# A nanobody against a TrkA C-terminal domain: notes on the interface

## The target and its site

The target was a TrkA C-terminal domain-containing protein from Actinomycetes, and the sequence used may be a single domain of it. Domains of this family are best known from proteins that regulate potassium transport.

Target sequence: MGERVAHRVTGRMLDFIEFEDDYAMVKTRAPAEAVGMPLDQSRLRSKYGVTVVGVKRPGEGFSYATADTVINRGDVVILAGRTSEVERVADLT

The binder was a nanobody, a single antibody domain that reaches its target mainly through three loops, CDR1, CDR2 and CDR3.

Starting binder sequence: QVQLVESGGGLAKPGGSLRLSCVATGTLFTIYIAGWYRQAPGKDRELVAEIFSSSDTSYADSVKGRFTISRDDAKNAVYLQMSDLKSEDTAVYYCNIMLFSYRGGSFSMAQYWGQGTRVTVSS

Predicted structure:
């Protein structure tokens, strides 16, 4: 089985991959409501069912995110979750 | 069980060219993000270039216009074409790849580093 790859360029979403079962990953700007706290203390998962799986600092490459990762204003993140929720969170940034 | 095989390093003269290759083997994954980093003696490892599944790229300012990153998903390979080489490009170059797999509702993602390939630019 192959995976679907869909690209959508918007002012908020920088990259987009859609999988089967209505699941997606998106590269987007750091969500404002998660900035400045460890990811396990953000409400992204409980409120939206969305997980930050990667973080990129300005001038650095992407790295794998953990529960203790703190994202900053200006960071780019990779979000994973249901397609509609990932798109919704990306639009709020 | 994923192995990254880097190749293409070596000795070059200023103004010369080299092509680095990084091939991911050992398991069934797809490359989401791949990049080349470098570490010169006595310096911190720095990002050189990266490429996403969308083919979006970004480059360090010091290499823009001289280096080109590309990918071949059929071969699970990532390349760095290095042109107009300068002595300051001398470093060990590392491949970094973020892989993902999604099958039957199961999603996984993992990051791997290569062992490095040495590039030396000297007259």

Residues in both chains are numbered sequentially, not by an antibody scheme. Everything here is computed, not measured: the complexes are models, and the binding outcomes are predictions drawn from them.

The target's site mixed greasy and charged surface. Ile17, Phe19, Tyr23, Met25, Val53, Ile78 and Ala80 offered a largely nonpolar strand face. Phe62 and Tyr64 added aromatic surface from a nearby loop. Asp15, Asp21 and Glu60 brought negative charge, Lys27 and Lys56 positive charge.

In the starting model, the binder's CDR2 met the charged part: Glu50 paired with the target's Lys56, Asp56 with Lys27, and Ser54 hydrogen-bonded to Asp15. CDR3 covered the greasy part with Phe100, Tyr102, Phe107 and Met109.

## CDR2 beside Asp15 and Lys27

The first variant combined Ser53Pro, Ser54Ile and Asp56His. Think of this trio as a predicted downgrade to binding; the parent sequence stayed as it was. In the parent, Ser53 touched the target's Ile17, Ser54 hydrogen-bonded to Asp15, and Asp56 formed a salt bridge with Lys27. The variant's model gave no trustworthy placement for the new side chains. A likely factor was lost polarity, since isoleucine's side chain cannot hydrogen-bond to Asp15, but the three swaps were not separated.

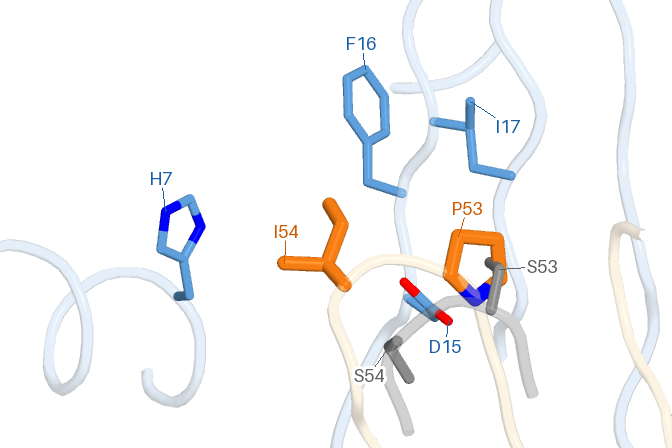
Close-up of Ser54Ile and Ser53Pro near the target's His7, Asp15, Phe16 and Ile17, with the old side chains gray, the new ones orange and the target blue. Each close-up shows one of several predicted models, with close polar atoms joined by dashes; only those that persist from model to model count as bonds in the text.

## CDR3 from Tyr23 to Tyr64

The next variant carried Met98Phe, Tyr102His and Gln111Trp. With these swaps made, the binder was predicted to bind the target worse, and none was kept. Met98 had rested on the target's Ser63. Tyr102 had covered Phe19, Glu20 and Tyr23, with hydrogen bonds to Asp21 and to the backbone of Glu20. Gln111's side chain had hydrogen-bonded to the backbone of Phe62. No dependable pose emerged, so the contacts could not say which swap did the harm.

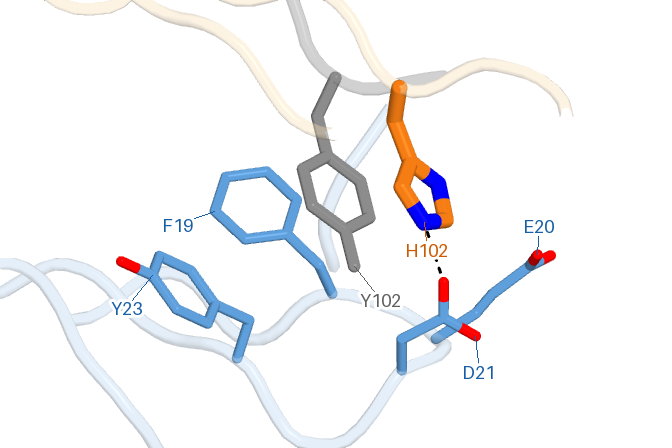
Close-up of Tyr102His with the target's Phe19, Glu20, Asp21 and Tyr23.

Thr30Ser and Gln111Met were tried together. It seemed from the predictions that this variant bound the target more strongly than the parent sequence, and both swaps were carried forward. Position 30, in CDR1, had no steady target contact before or after. At 111, the side-chain hydrogen bond to Phe62's backbone gave way to packing on the target's Tyr64, plus a hydrogen bond from Met111's own backbone to Tyr64. Methionine's greasy side chain probably suited this aromatic patch better than glutamine's polar one, though the pair was never split.

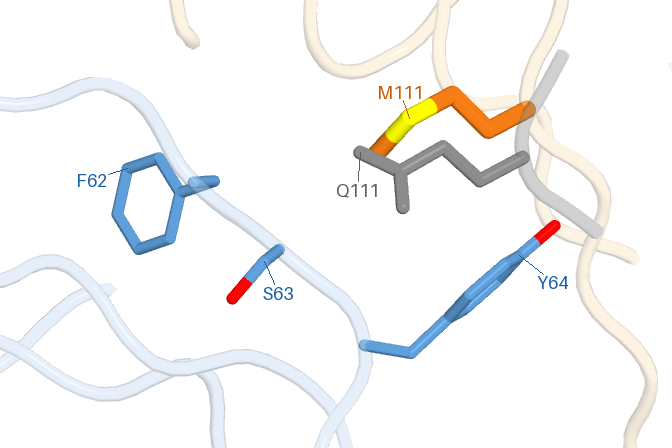
Close-up of Gln111Met with the target's Phe62, Ser63 and Tyr64.

## The Lys27 pairing and the Phe19–Tyr23 surface

The following variant paired Asp56Lys with Phe107Trp. Predicted engagement of the target waned sharply, and the parent sequence was retained. Asp56 had formed a salt bridge with the target's Lys27, despite sitting near the like-charged Asp15. Phe107 had packed among Phe19, Tyr23, Met25, Val53 and Ala80. Neither new side chain was placed reliably. Lysine at 56 would put positive charge near Lys27, a plausible source of repulsion; the bulkier tryptophan may also have mattered.

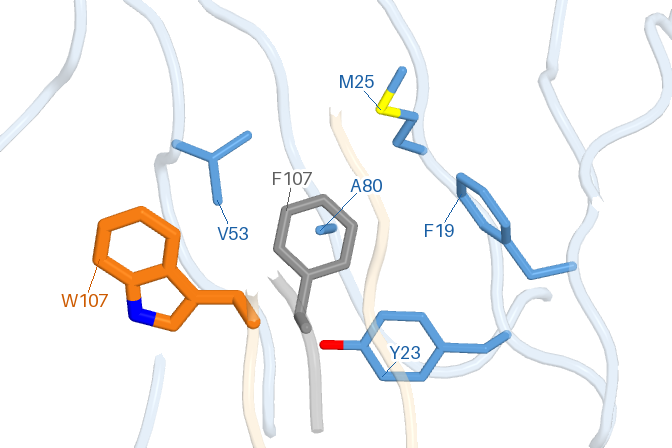
Close-up of Phe107Trp, the variant laid onto the earlier design's pose, with the target's Phe19, Tyr23, Met25, Val53 and Ala80.

Asp56Ser and Tyr102Leu came next. Think of the combination as a predicted downgrade to binding, not carried forward. Ser56 still hydrogen-bonded to the target's Lys27 and touched Asp15, but the salt bridge was gone. Leu102 kept only Tyr23, where Tyr102 had also covered Phe19, Glu20 and Asp21. New contacts from Ile31 to Phe19 and Met25 did not rescue the ranking. Serine's lack of charge and leucine's smaller, nonaromatic side chain may both have contributed.

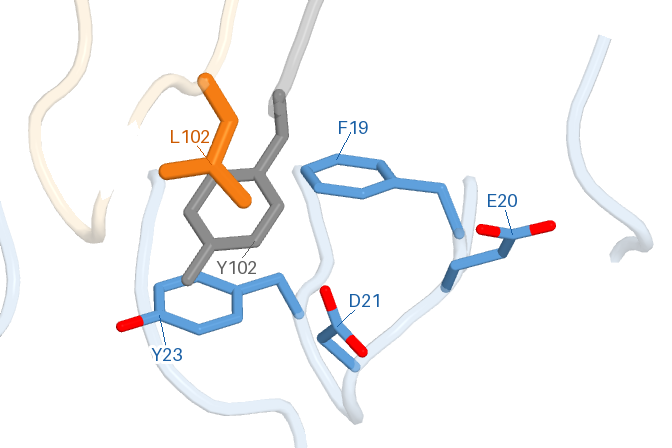
Close-up of Tyr102Leu with the target's Phe19, Glu20, Asp21 and Tyr23.

Arg103Gly, in CDR3, was tested alone. With this swap made, the binder was predicted to bind the target worse, so Arg103 stayed. Arginine had made only slight contact with the target's Glu20, and glycine made none. Tyr102 also lost its packing on Asp21, and Met109 its packing on Val53. The simplest inference is that a positive charge was useful beside this acidic stretch, even without a firm salt bridge.

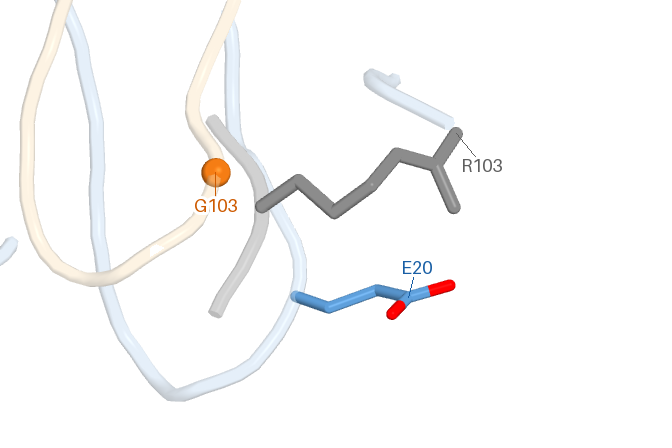
Close-up of Arg103Gly with the target's Glu20.

## CDR1 beside Ile17

Ile31Gly was another single swap. It seemed from the predictions that this variant bound the target more strongly than the parent sequence, and Gly31 was carried forward. Ile31 had no steady target contact in the parent; Gly31 only grazed the target's Ile17. Elsewhere, Tyr37 gained Gly61 and Met111 gained Phe62. Ile31's greasy side chain had apparently been contributing little, but the local contacts do not fully explain the gain.

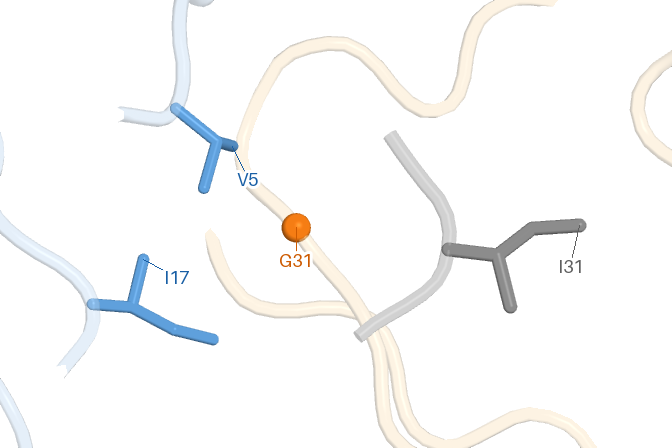
Close-up of Ile31Gly, the old binder laid onto the new pose, with the target's Val5 and Ile17.

## CDR3 against Val53, Phe62 and Tyr64

Tyr102Leu returned, now with Met109Ile. Predicted engagement of the target waned sharply, and neither swap was kept. Tyr102 had again covered Phe19, Glu20, Asp21 and Tyr23, while Met109 had packed on the target's Val53 and Tyr64. The new model did not settle either side chain. Losing tyrosine's aromatic, polar side chain may have hurt, but the effect of isoleucine at 109 could not be told apart from it.

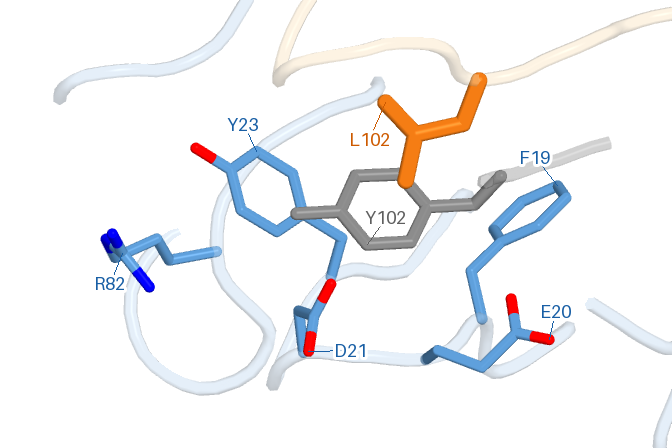
Close-up of Tyr102Leu with the target's Phe19, Glu20, Asp21, Tyr23 and Arg82.

Phe29Ser in CDR1 was joined with Met98Phe in CDR3. Think of this pair as a predicted upgrade to binding; both swaps entered the parent sequence. Position 29 only grazed the target's Met1 and Gly2 before and after. Met98 had packed on Phe62 and Ile78; Phe98 packed on Gly54, Phe62 and Tyr64. In CDR2, Ser55 gained a hydrogen bond to Asp15. An aromatic side chain plausibly suited the Phe62–Tyr64 patch, although the serine swap's share remained unknown.

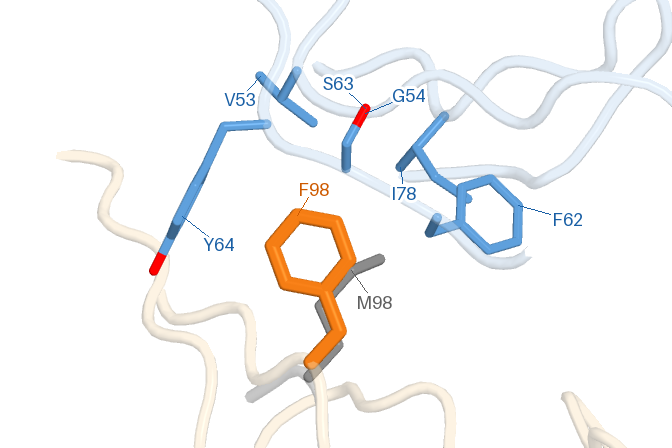
Close-up of Met98Phe with the target's Val53, Gly54, Phe62, Ser63, Tyr64 and Ile78.

## CDR3 along Glu20 and Asp21

Ser58Asn, Tyr102Ile and Gly104Pro formed the next variant. With all three made, the binder was predicted to bind the target much worse, and the parent sequence stood. Position 58 stayed at the margin of the target's Lys56. Ile102 kept Phe19 and Tyr23 but lost Glu20 and Asp21. Pro104 packed on Asp21, replacing Gly104's backbone hydrogen bond to Glu20. Phe107 also lost Phe19 and Tyr23, and that thinner greasy contact may explain part of the drop.

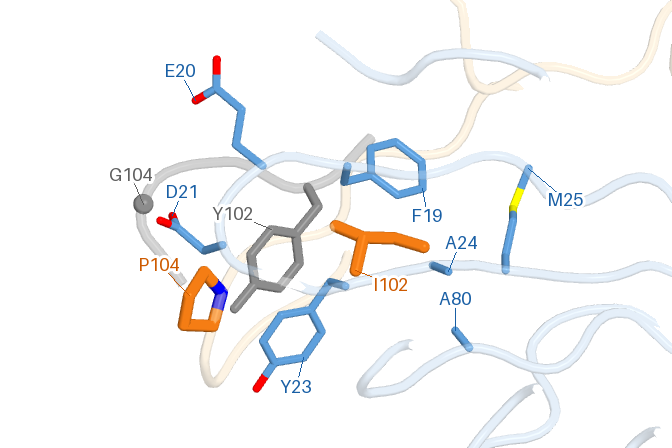
Close-up of Tyr102Ile and Gly104Pro with the target's Phe19, Glu20, Asp21, Tyr23, Ala24, Met25 and Ala80.

Tyr32Ser, in CDR1, accompanied Tyr102Leu. It seemed from the predictions that this variant bound the target far less strongly than the parent sequence, so both tyrosines stayed. The backbone hydrogen bond from position 32 to the target's Arg4 survived. Leu102 held Phe19 and Tyr23 but not Glu20 or Asp21, and Phe52 lost Met25. Leucine's smaller side chain could account for the narrower coverage at 102; the part played by Ser32 was unclear.

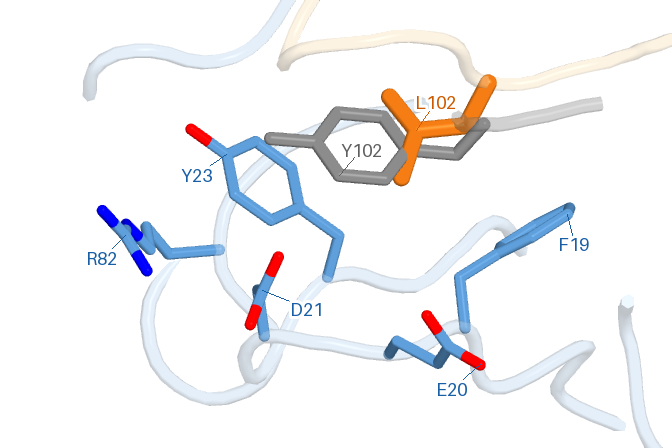
Close-up of Tyr102Leu with the target's Phe19, Glu20, Asp21, Tyr23 and Arg82.

## The CDR2 core and its charged rim

One variant joined Phe52Gln, Phe98Val and Gly105Tyr. Predicted engagement of the target waned sharply, and no swap was kept. Phe52 had packed on the target's Asp15, Ile17, Met25 and Lys27. Gln52 packed only on Asp15, although its side chain gained a hydrogen bond to Asp15's backbone. Val98 merely grazed Phe62, while Tyr105 found Tyr23. Two aromatic side chains had been replaced by a polar one and a small one, a likely loss of greasy contact that Tyr105 did not offset.

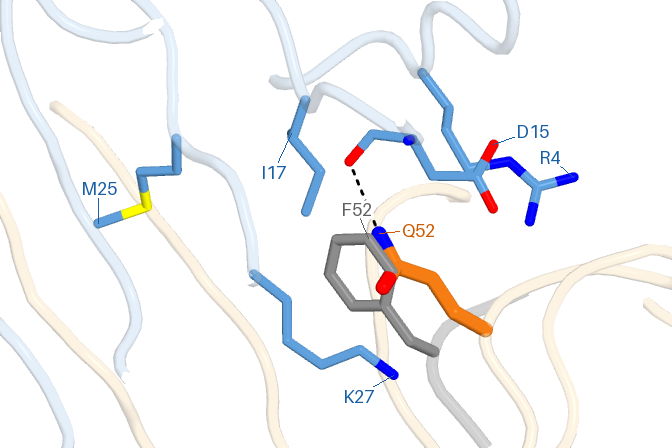
Close-up of Phe52Gln with the target's Arg4, Asp15, Ile17, Met25 and Lys27.

Gly31Asp and Asp56Pro were then combined. Think of the two as a large predicted downgrade to binding; the parent sequence was unchanged. Gly31 had lightly touched the target's Ile17 and Phe19, and Asp56 had held its salt bridge with Lys27. The variant's pose was too uncertain to compare contacts. Proline carries no charge and so could not replace that salt bridge, while aspartate at 31 would set a charge beside greasy residues.

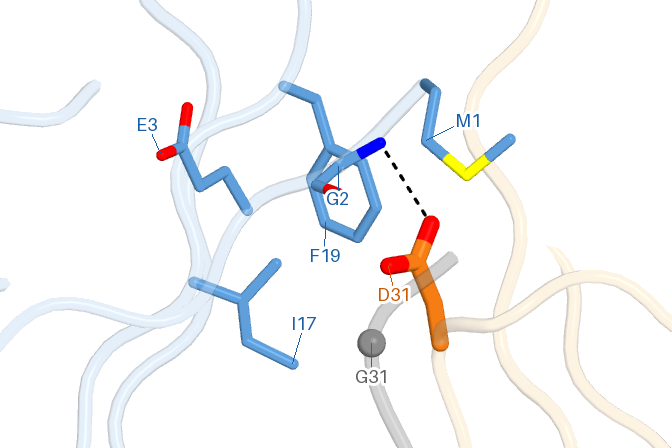
Close-up of Gly31Asp with the target's Met1, Gly2, Glu3, Ile17 and Phe19.

Ser30Arg, Ser53Asp and Ala110Leu spanned all three loops. With them made, the binder was predicted to bind the target much worse, and none was carried forward. Positions 30 and 110 made only fleeting contacts before and after. Ser53 had hydrogen-bonded to the target's Asp15; Asp53 instead sat near it with like charge, while packing on Arg4. Ser55 lost its hydrogen bond to Asp15 as well. Repulsion between the aspartates was the likeliest contributor, though not an isolated one.

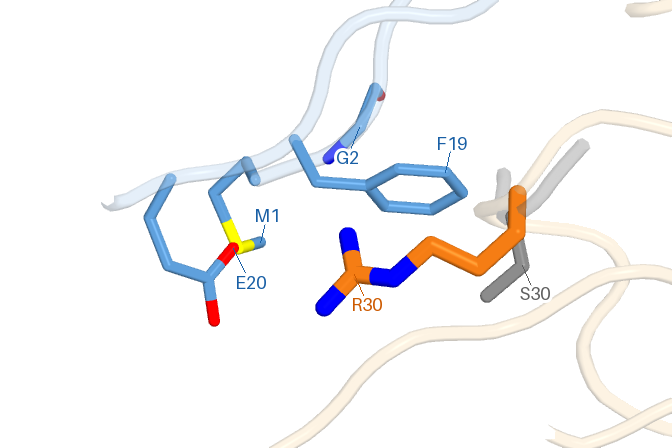
Close-up of Ser30Arg with the target's Met1, Gly2, Phe19 and Glu20.

## The CDR3 tip revisited

Tyr102Ile and Gly104Pro reappeared, this time with Met109Thr. It seemed from the predictions that this variant bound the target more strongly than the parent sequence, and all three swaps were carried forward. Ile102 packed on Phe19, Tyr23 and Ala80, and Pro104 on Asp21 and Tyr23. Thr109 kept Tyr64 but lost Val53. Phe107 gained Thr51 and Gly81. Greasy Ile102 probably suited its nonpolar neighbors. Why the outcome differed from the earlier variant with Asn58 was not clear from the contacts.

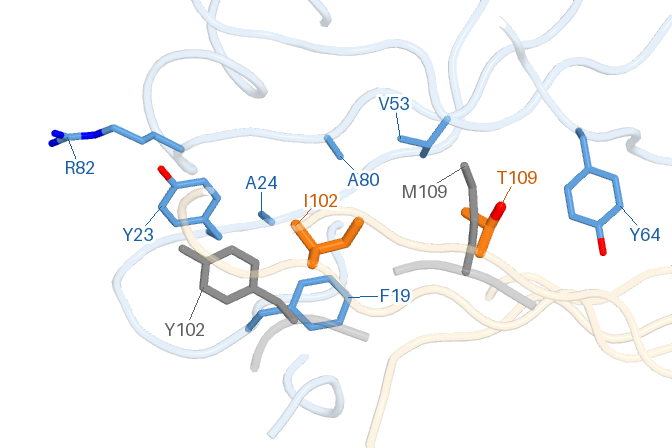
Close-up of Tyr102Ile and Met109Thr with the target's Phe19, Tyr23, Ala24, Val53, Tyr64, Ala80 and Arg82.

Ile102Leu and Pro104Gly were made together on that new parent. Predicted engagement of the target waned, and the parent sequence stayed in place. Leu102 kept Phe19 and Tyr23 but lost Ala80. Gly104 lost the proline's contacts with Asp21 and Tyr23. Phe52 also let go of Val26 and Ile78. Glycine's missing side chain offers a simple partial reason, but the two positions changed at once.

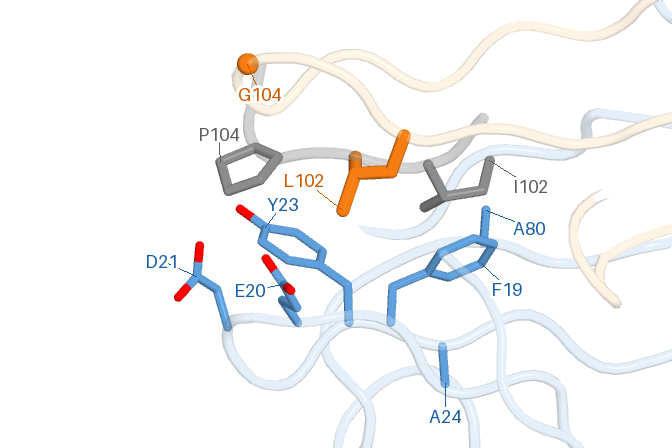
Close-up of Ile102Leu and Pro104Gly with the target's Phe19, Glu20, Asp21, Tyr23, Ala24 and Ala80.

## The final interface

The best design was the variant that introduced Ile102, Pro104 and Thr109. It also carried Ser29, Ser30, Gly31, Phe98 and Met111, and was predicted to bind far better than the starting sequence.

Final binder sequence: QVQLVESGGGLAKPGGSLRLSCVATGTLSSGYIAGWYRQAPGKDRELVAEIFSSSDTSYADSVKGRFTISRDDAKNAVYLQMSDLKSEDTAVYYCNIFLFSIRPGSFSTAMYWGQGTRVTVSS

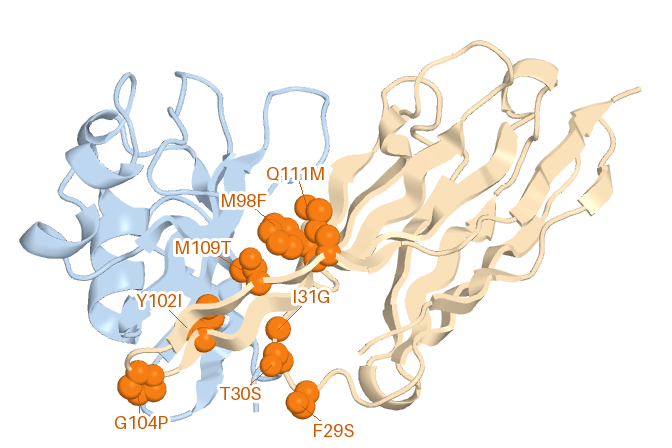
The whole final complex, with the target pale blue, the binder pale orange and the side chains that differ from the start shown as orange spheres.

## What this target wants from a binder

The predictions favored a greasy center with a matched charged rim. In CDR2, Phe52 spread over the target's Ile17, Met25 and Ile78, and the one polar replacement tried there came with a large loss. Around it, Glu50 paired with Lys56 and Asp56 with Lys27. Every replacement of Asp56 ranked worse, though always alongside other swaps. Beside Asp15, small hydrogen-bonding serines at 53 and 55 looked suitable; added negative charge at 53 looked risky.

In CDR3, the patch around Phe62 and Tyr64 appeared to favor Phe98 and Met111. Phe107 suited the surface around Tyr23 and Ala80. At 102, tyrosine and then isoleucine served in successive parents, whereas leucine and histidine appeared only in losing combinations. Isoleucine's success also depended on its companions. Pro104 looked useful with Ile102 and Thr109, but not in every setting.

The clearest single-swap lessons were to keep Arg103 near Glu20 and to prefer glycine over isoleucine at 31. The rest is best read as guidance about combinations: keep broad greasy contact, match the charges, and avoid placing like charges together.